The target was a STAS domain-containing protein from Marinicauda, possibly a single domain of it.

Target sequence: MGNKDFSYSGRVLPPGDILYLGLKGRMSPATTRRSVPRVREALVSRGLRALVLDYSRVNFLHNEVQFDHVTGRLAHLLPRNLVTAVVYSSASKPHAIMLTRALQASGLLVGAFANRRDAITWTRRVLTLRDTTDIALARSA

Starting nanobody (VHH), numbered sequentially: EVQLVESGGGLVQAGGSLRLSCVASGILIDDNLLAWYRQPPGNERDWVATIDGTLILYADSVKGRFTVSRDNAKNTLYLQMNSLEPEDTATYYCWDFDSNIWGQGTLVTVSS

In silico complex, binder last:
């Protein structure tokens, strides 16, 4: 039932180091379980530095225990230097906040946003700041 | 229909060991994400450990003392509990992520 109404779109955003993942429809626990390793594989195999998770069009079918497990899995599996932005709607906001808090507690840099534009803008700014810091450290070595 | 049946609980002295079993039907242990939870008397259910393929995670309170394993031929999940402490006293539950089905639980009592 839930899988029939679910779709996703994934793309790498310019300049080429941000994965945008947009979820739409009713997402089941089983679909989420299968998708988490695929997200990690996409990030690691392509050397991507940021993830924009767009939850603005998704309705999660998870209860609190099931979704808490999802947040823990992502906190464990996502690369340690990954920048993550979560986009929410009123319907998905509770899940987006749970995820944001879990990832932040695990040490990841995460922001939550009510719209896609702010999420992407923030993500690009953070990556630029890290590049500036990396240049400064390399010059001081 | 997913069904999980825990067994192996009992009374043990502090420092002792027990092995819990969770026999599954309606799902394949090696294809699914499973977890152990425990509920101490008068308290909420606490996460203990998770197994998903080759990924195994433990709560900090049990790391180094508890080990999760499985026997795919018997469709059974195990929790080996060593160096038991009175604080480990609880009803232990097996849980399937996809179905949100819990077992009935098995009581572990650790005496001092």
């Amino acid at each position: 039932m839930g899988n029939k109404d679910f779709s996703y779109s994934g793309r790498v955003l310019p300049p080429g180091d941000i994965l945008y993942l947009g979820l739409k429809g009713r997402m089941s626990p089983a679909t989420t379980r299968r998708s988490v390793p695929r997200v990690r594989e996409a990030l690691v195999s392509r050397g991507l530095r940021a993830l924009v998770l767009d939850y603005s069009r998704v309705n999660f079918l998870h209860n609190e225990v099931q979704f808490d497990h999802v947040t823990g899995r992502l906190a464990h599996l996502l690369p340690r230097n990954l920048v993550t932005a979560v986009v929410y709607s009123s319907a998905s906001k509770p899940h987006a906040i749970m995820l944001t808090r879990a990832l932040q507690a695990s040490g990841l840099l995460v922001g939550a946003f009510a719209n896609r534009r702010d999420a992407i803008t923030w993500t690009r700014r953070v990556l630029t700041l890290r590049d500036t810091t990396d240049i400064a450290l390399a010059r001081s070595a | 229909e997913v069904q999980l049946v825990e067994s192996g609980g009992g009374l043990v002295q502090a420092g002792g060991s027990l092995r819990l079993s969770c026999v599954a039907s309606g799902i394949l242990i090696d294809d699914n994400l499973l977890a152990w939870y425990r509920q101490p008397p008068g308290n909420e259910r606490d996460w203990v450990a998770t197994i998903d393929g080759t990924l195994i995670l433990y709560a900090d309170s049990v790391k180094g003392r508890f080990t999760v394993s499985r026997d795919n031929a018997k469709n059974t999940l195990y929790l080996q509990m060593n160096s038991l402490e009175p604080e480990d006293t609880a009803t232990y539950y097996c849980w399937d992520f996809d179905s949100n089905i819990w077992g009935q639980g098995t009581l572990v009592t650790v005496s001092s």

All structures and effects were computed, not measured, each effect coming from a comparison of predicted interfaces.

## Candidate 1

The first swap, p.Asn32Phe, replaced a CDR1 asparagine that only grazed the target's Arg33. Binding with this swap was predicted to hold, and the starting design remained the parent sequence. The phenylalanine lay against Arg33, but that contact apparently added little.

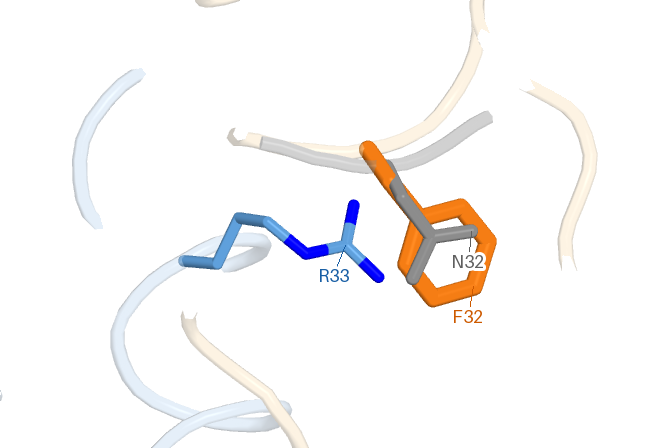
The p.Asn32Phe swap beside Arg33, with the old side chain gray, the new one orange and the target blue. Here and below, any dashes link polar atoms that lie close in one sampled model; the text follows the consensus of the predictions, so the two can differ.

## Candidate 2

In p.Leu57Phe + p.Asp98Glu, the CDR2 leucine had rested on the target's His76, while the CDR3 aspartate had touched Ala30 and formed a salt bridge with Arg33. Due to these swaps, the modelled interaction was reinforced, and both were carried forward. The new residues kept those contacts, and the binder's Asp52 gained a salt bridge to Arg33. Better charge pairing may have helped, although neither swap was isolated.

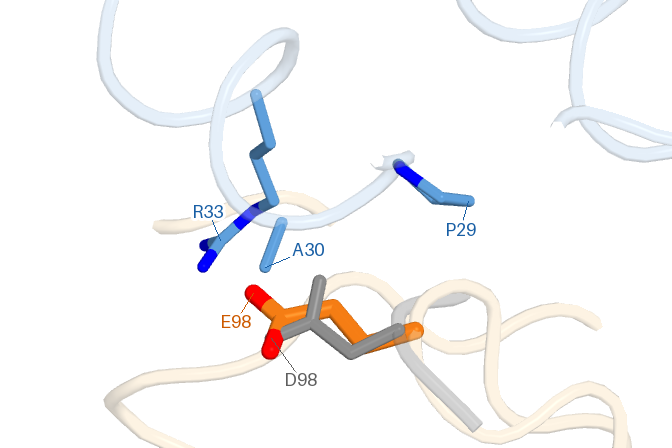
The p.Asp98Glu swap near the target's Pro29, Ala30 and Arg33.

## Candidate 3

Before p.Asp31Glu + p.Asp52Gly, Asp31 in CDR1 made a backbone hydrogen bond to the target's Arg33, and Asp52 in CDR2 bridged Arg33 and Arg73. Edited this way, the binder was expected to bind far less strongly. No reliable pose emerged. Glycine removed a negative charge shared by both arginines, a plausible cause, though position 31 may also have contributed.

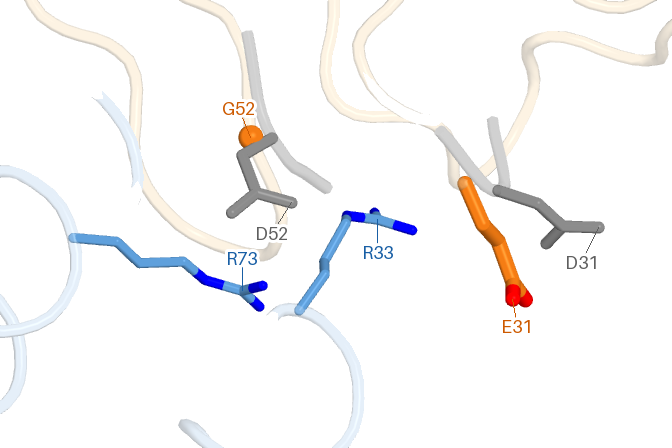
The p.Asp31Glu + p.Asp52Gly variant laid onto the parent's pose, with the target's Arg33 and Arg73.

## Candidate 4

The pair p.Asp31Phe + p.Asn100Pro altered the same aspartate and a CDR3 asparagine that hydrogen-bonded to the target's Asn63 and leaned on Gln66. Predicted binding worsened sharply, and the binder could not be placed with confidence. Proline lacks asparagine's amide and restricts the backbone, while phenylalanine removes a charge near Arg33; either could have been responsible.

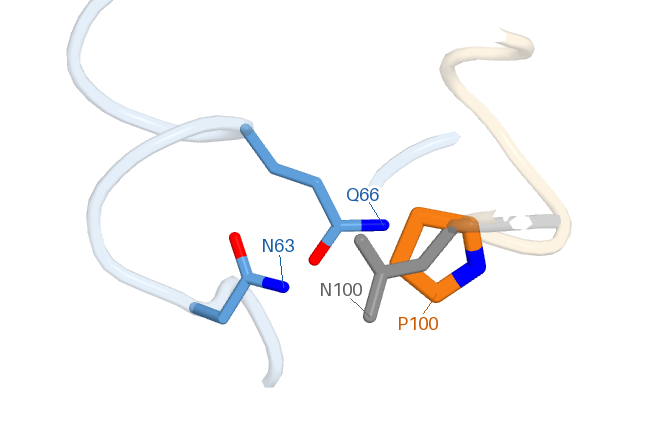
The p.Asn100Pro swap with the target's Asn63 and Gln66.

## Candidate 5

Next, p.Asp52Lys + p.Asn100Gln replaced the aspartate paired with the target's Arg33 and Arg73, and the asparagine bonded to Asn63. The computed interaction was severely undermined, leaving no dependable pose. Lysine would probably repel the arginines, although the longer glutamine might also have fitted poorly.

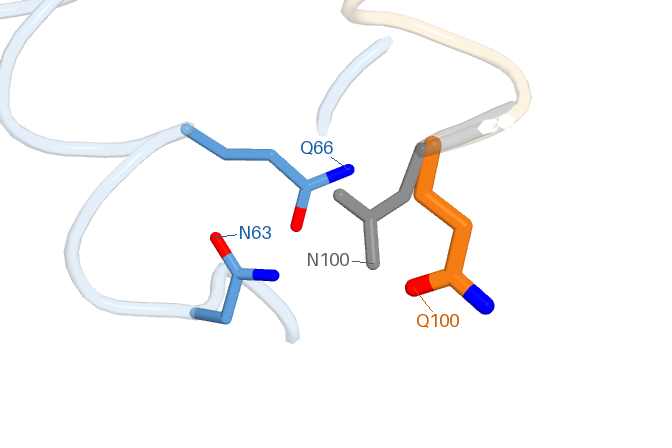
The p.Asn100Gln swap, with the variant laid onto the parent's pose beside the target's Asn63 and Gln66.

## Candidate 6

With p.Asn32Asp, an acid replaced the asparagine at the fringe of the target's Arg33. This binder was expected to bind about as strongly, and the parent sequence stood. Asp32 stayed peripheral, apparently unable to exploit the arginine's charge. The binder's Glu98 lost its salt bridge to Arg33 without evident cost.

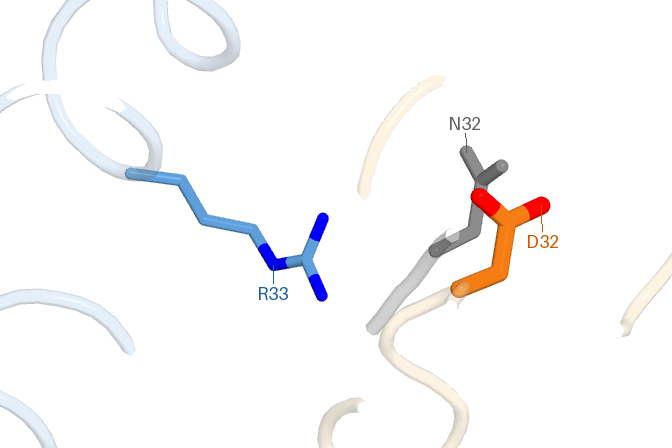
The p.Asn32Asp swap beside the target's Arg33.

## Candidate 7

The swap p.Leu55Trp enlarged a CDR2 residue that, in the parent sequence, sat against Leu77 in a target helix. Binding with tryptophan was predicted to improve, and this candidate became the parent sequence. Trp55 still met Leu77, and the binder's Trp102 gained contact with the target's Val65. The broad indole ring probably covered the nonpolar surface more fully.

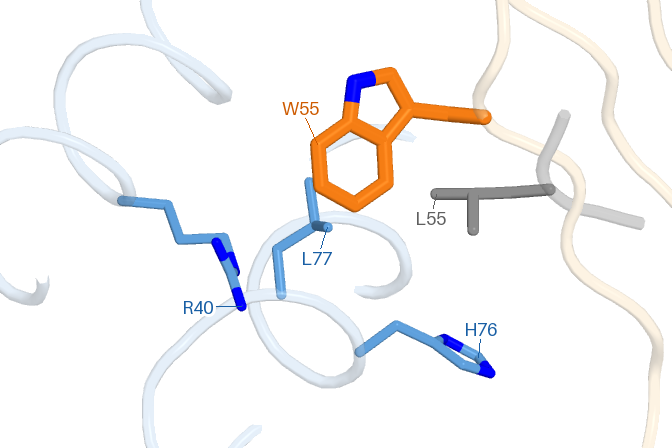
The p.Leu55Trp swap with the target's Arg40, His76 and Leu77.

## Candidate 8

Both CDR1 residues in p.Asn32Asp + p.Ala35Thr had been marginal, Asn32 brushing the target's Arg33 and Ala35 its His69. Due to this pair, the predicted interaction was badly undermined, and no trustworthy pose was found. Branched threonine may have crowded a site suited to alanine, but Asp32 had been tolerated only before Trp55 arrived, so the cause remained uncertain.

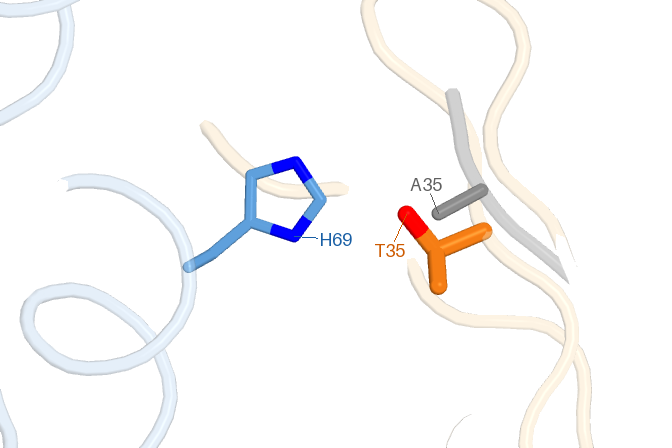
The p.Ala35Thr swap near the target's His69.

## Candidate 9

The swap p.Asn32Phe was repeated with Glu98, Phe57 and Trp55 in place, the asparagine still hardly reaching the target's Arg33. This time the binder was expected to bind much less strongly. Phe32 only skimmed Arg33; the binder's Asp52 lost its salt bridge to that arginine, while framework Tyr37 gained a hydrogen bond to the target's His69. The lost pairing may have mattered, and the swap's effect evidently depended on its background.

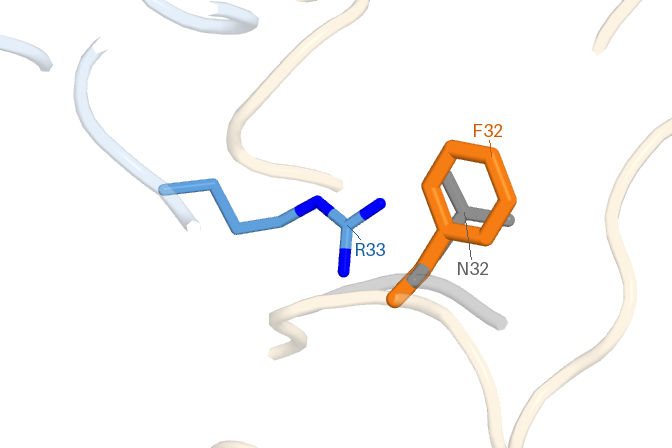
The p.Asn32Phe swap next to the target's Arg33.

## Candidate 10

In p.Leu33Tyr + p.Phe97Leu, the CDR1 leucine had touched the target's Arg33, His69 and Arg73. The CDR3 phenylalanine had lain against Pro29, Arg33, Gln66, His69 and Val70, with a backbone hydrogen bond to Gln66. Modelled binding improved, and both swaps entered the parent sequence.

Tyr33 rested on Arg33 and His69 and hydrogen-bonded to the histidine. Leu97 gave up Pro29 and His69 but kept the other contacts. Elsewhere in the binder, Tyr37 replaced Thr50 in touching and hydrogen-bonding to His69, Trp55 reached Arg73, and Trp102 left Val65. The smaller leucine may have made room for the tyrosines around His69, but the swaps' contributions could not be separated.

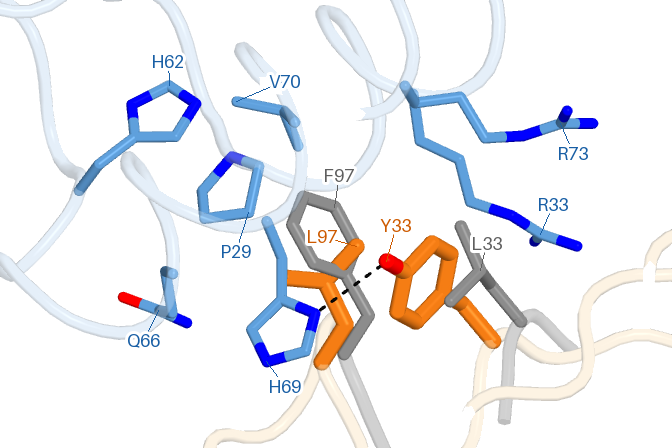
The p.Leu33Tyr + p.Phe97Leu swaps among the target's Pro29, Arg33, His62, Gln66, His69, Val70 and Arg73.

## Candidate 11

The reversion p.Phe57Leu removed the ring lying on the target's His76. The computed interaction was essentially undisturbed, and the parent sequence kept Phe57. Leucine made the same contact, suggesting that either hydrophobic side chain sufficed.

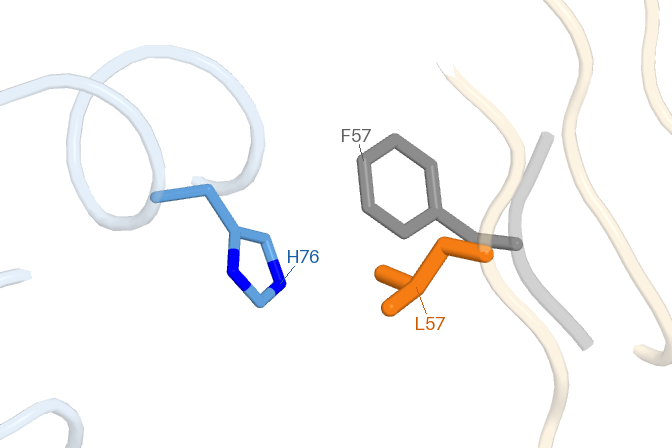
The p.Phe57Leu swap against the target's His76.

## Candidate 12

The swap p.Trp55Gln replaced a tryptophan that now spanned the target's Arg73, His76 and Leu77. So edited, the binder was expected to bind less strongly. Gln55 hydrogen-bonded to Arg73, and the binder's Tyr33 also met that arginine, but the tryptophan's packing was gone. A polar contact seemed a poor substitute for broad coverage.

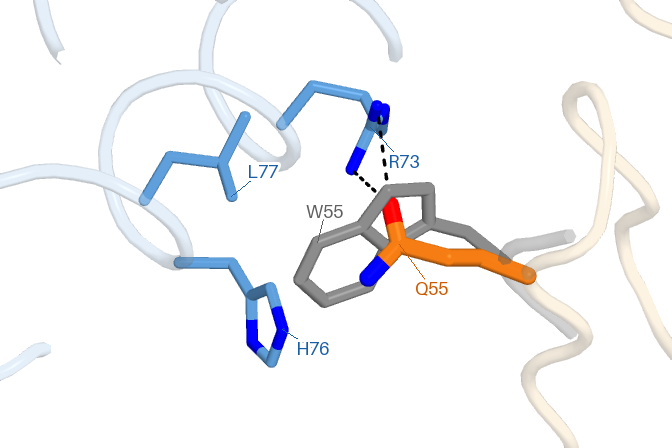
The p.Trp55Gln swap with the target's Arg73, His76 and Leu77.

## Candidate 13

The pair p.Tyr33Leu + p.Trp55Leu reverted both the tyrosine on the target's Arg33 and His69 and the tryptophan across Arg73, His76 and Leu77. Binding with these leucines was predicted to worsen. Leu33 touched Arg33 and His69 without a hydrogen bond, and Leu55 reached only His76. The binder's Thr50 returned to His69 and Leu97 met Pro29, apparently too little to offset the combined losses.

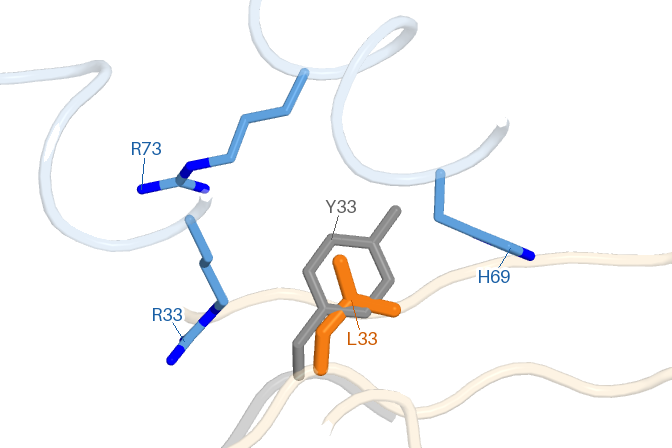
The p.Tyr33Leu swap with the target's Arg33, His69 and Arg73.

## Candidate 14

Before p.Asp31Glu + p.Glu98Leu, Asp31 made its backbone hydrogen bond to the target's Arg33, while Glu98 lay against Ala30 and Arg33 and was salt-bridged to the latter. Due to these swaps, the modelled interaction was greatly undermined. Glu31 kept the backbone bond, whereas Leu98 touched only Pro29 and Ala30. Losing the charge probably hurt, yet candidate 6 had tolerated losing the bridge itself, and Glu31 could not be excluded as a cause.

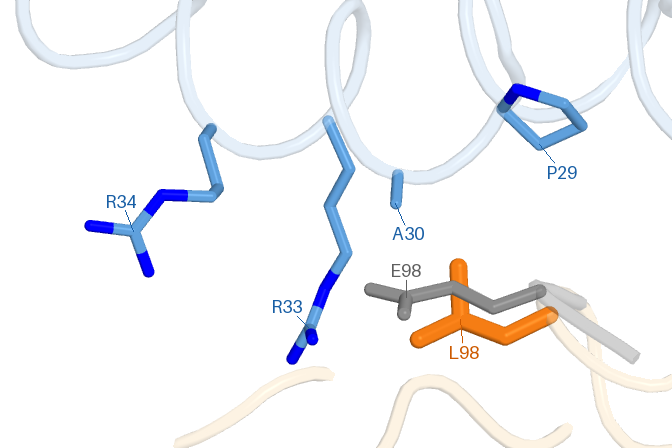
The p.Glu98Leu swap among the target's Pro29, Ala30, Arg33 and Arg34.

## Candidate 15

In p.Trp55Leu + p.Leu97Phe, the tryptophan had covered the target's Arg73, His76 and Leu77, and the leucine had touched Arg33, Gln66 and Val70. This binder was expected to bind less strongly. Leu55 scarcely reached Arg73, though the binder's Tyr33 now met it. Phe97 kept the backbone bond to Gln66 and traded Arg33 for Pro29 and His69, while the binder's Tyr37 stopped packing against His69. Reduced coverage and competition for the histidine were both plausible causes.

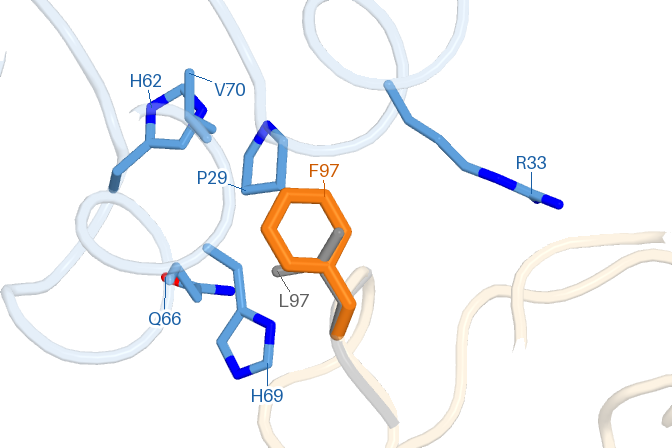
The p.Leu97Phe swap among the target's Pro29, Arg33, His62, Gln66, His69 and Val70.

## Candidate 16

The pair p.Trp55Ile + p.Leu97Phe replaced the same residues, the tryptophan on the target's Arg73, His76 and Leu77 and the leucine on Arg33, Gln66 and Val70. Predicted binding worsened. Ile55 only grazed Arg73, Phe97 behaved as before, and Tyr37 again lost its packing on His69. Isoleucine seemed too small for the patch, although Phe97 may have shared responsibility.

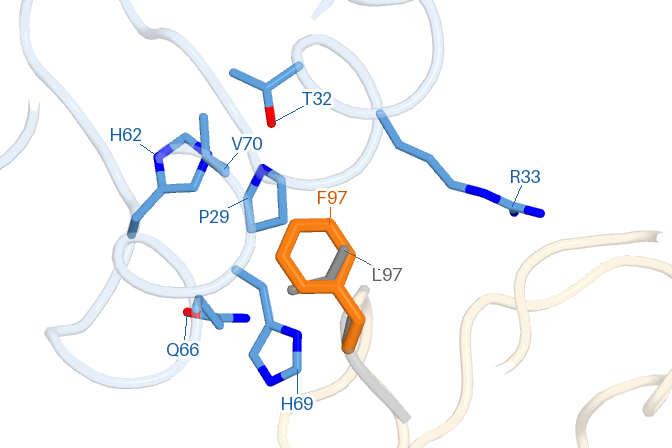
The p.Leu97Phe swap with the target's Pro29, Thr32, Arg33, His62, Gln66, His69 and Val70.

## The resulting design

Candidate 10 was the best overall, carrying p.Leu33Tyr + p.Leu55Trp + p.Leu57Phe + p.Phe97Leu + p.Asp98Glu. It was predicted to bind far better than the starting design, with a confidently modelled interface.

Final sequence: EVQLVESGGGLVQAGGSLRLSCVASGILIDDNYLAWYRQPPGNERDWVATIDGTWIFYADSVKGRFTVSRDNAKNTLYLQMNSLEPEDTATYYCWDLESNIWGQGTLVTVSS

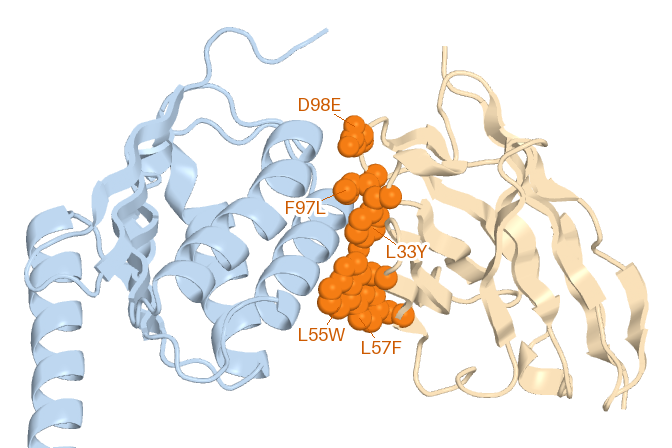
The final complex, with the target pale blue, the binder pale orange and side chains differing from the start as orange spheres.

On this largely helical site, the predictions favored acidic binder residues at 52 and 98, facing the target's Arg33 and, for Asp52, Arg73 as well. The clearest preference was for tryptophan at 55, broad enough to cover Arg73, His76 and Leu77, while position 57 accepted leucine or phenylalanine against His76. The target's His69 was best served by the binder's Tyr33 and Tyr37, combined with a compact leucine at 97 against Arg33, Gln66 and Val70. The binder's Trp95, never varied, lay across Val65, Gln66 and His69, and Asp31 and Asn100 supplied hydrogen bonds to Arg33 and Asn63, respectively.

The predictions disfavored smaller side chains at 55, and enlarging or charging position 32 brought no gain and sometimes accompanied a large loss. Every candidate that altered Asp31, Ala35, Asp52 or Asn100, or removed the acid at 98, was predicted to bind far worse. Those swaps all came in pairs, so they argued for caution at these positions without proving any one residue essential.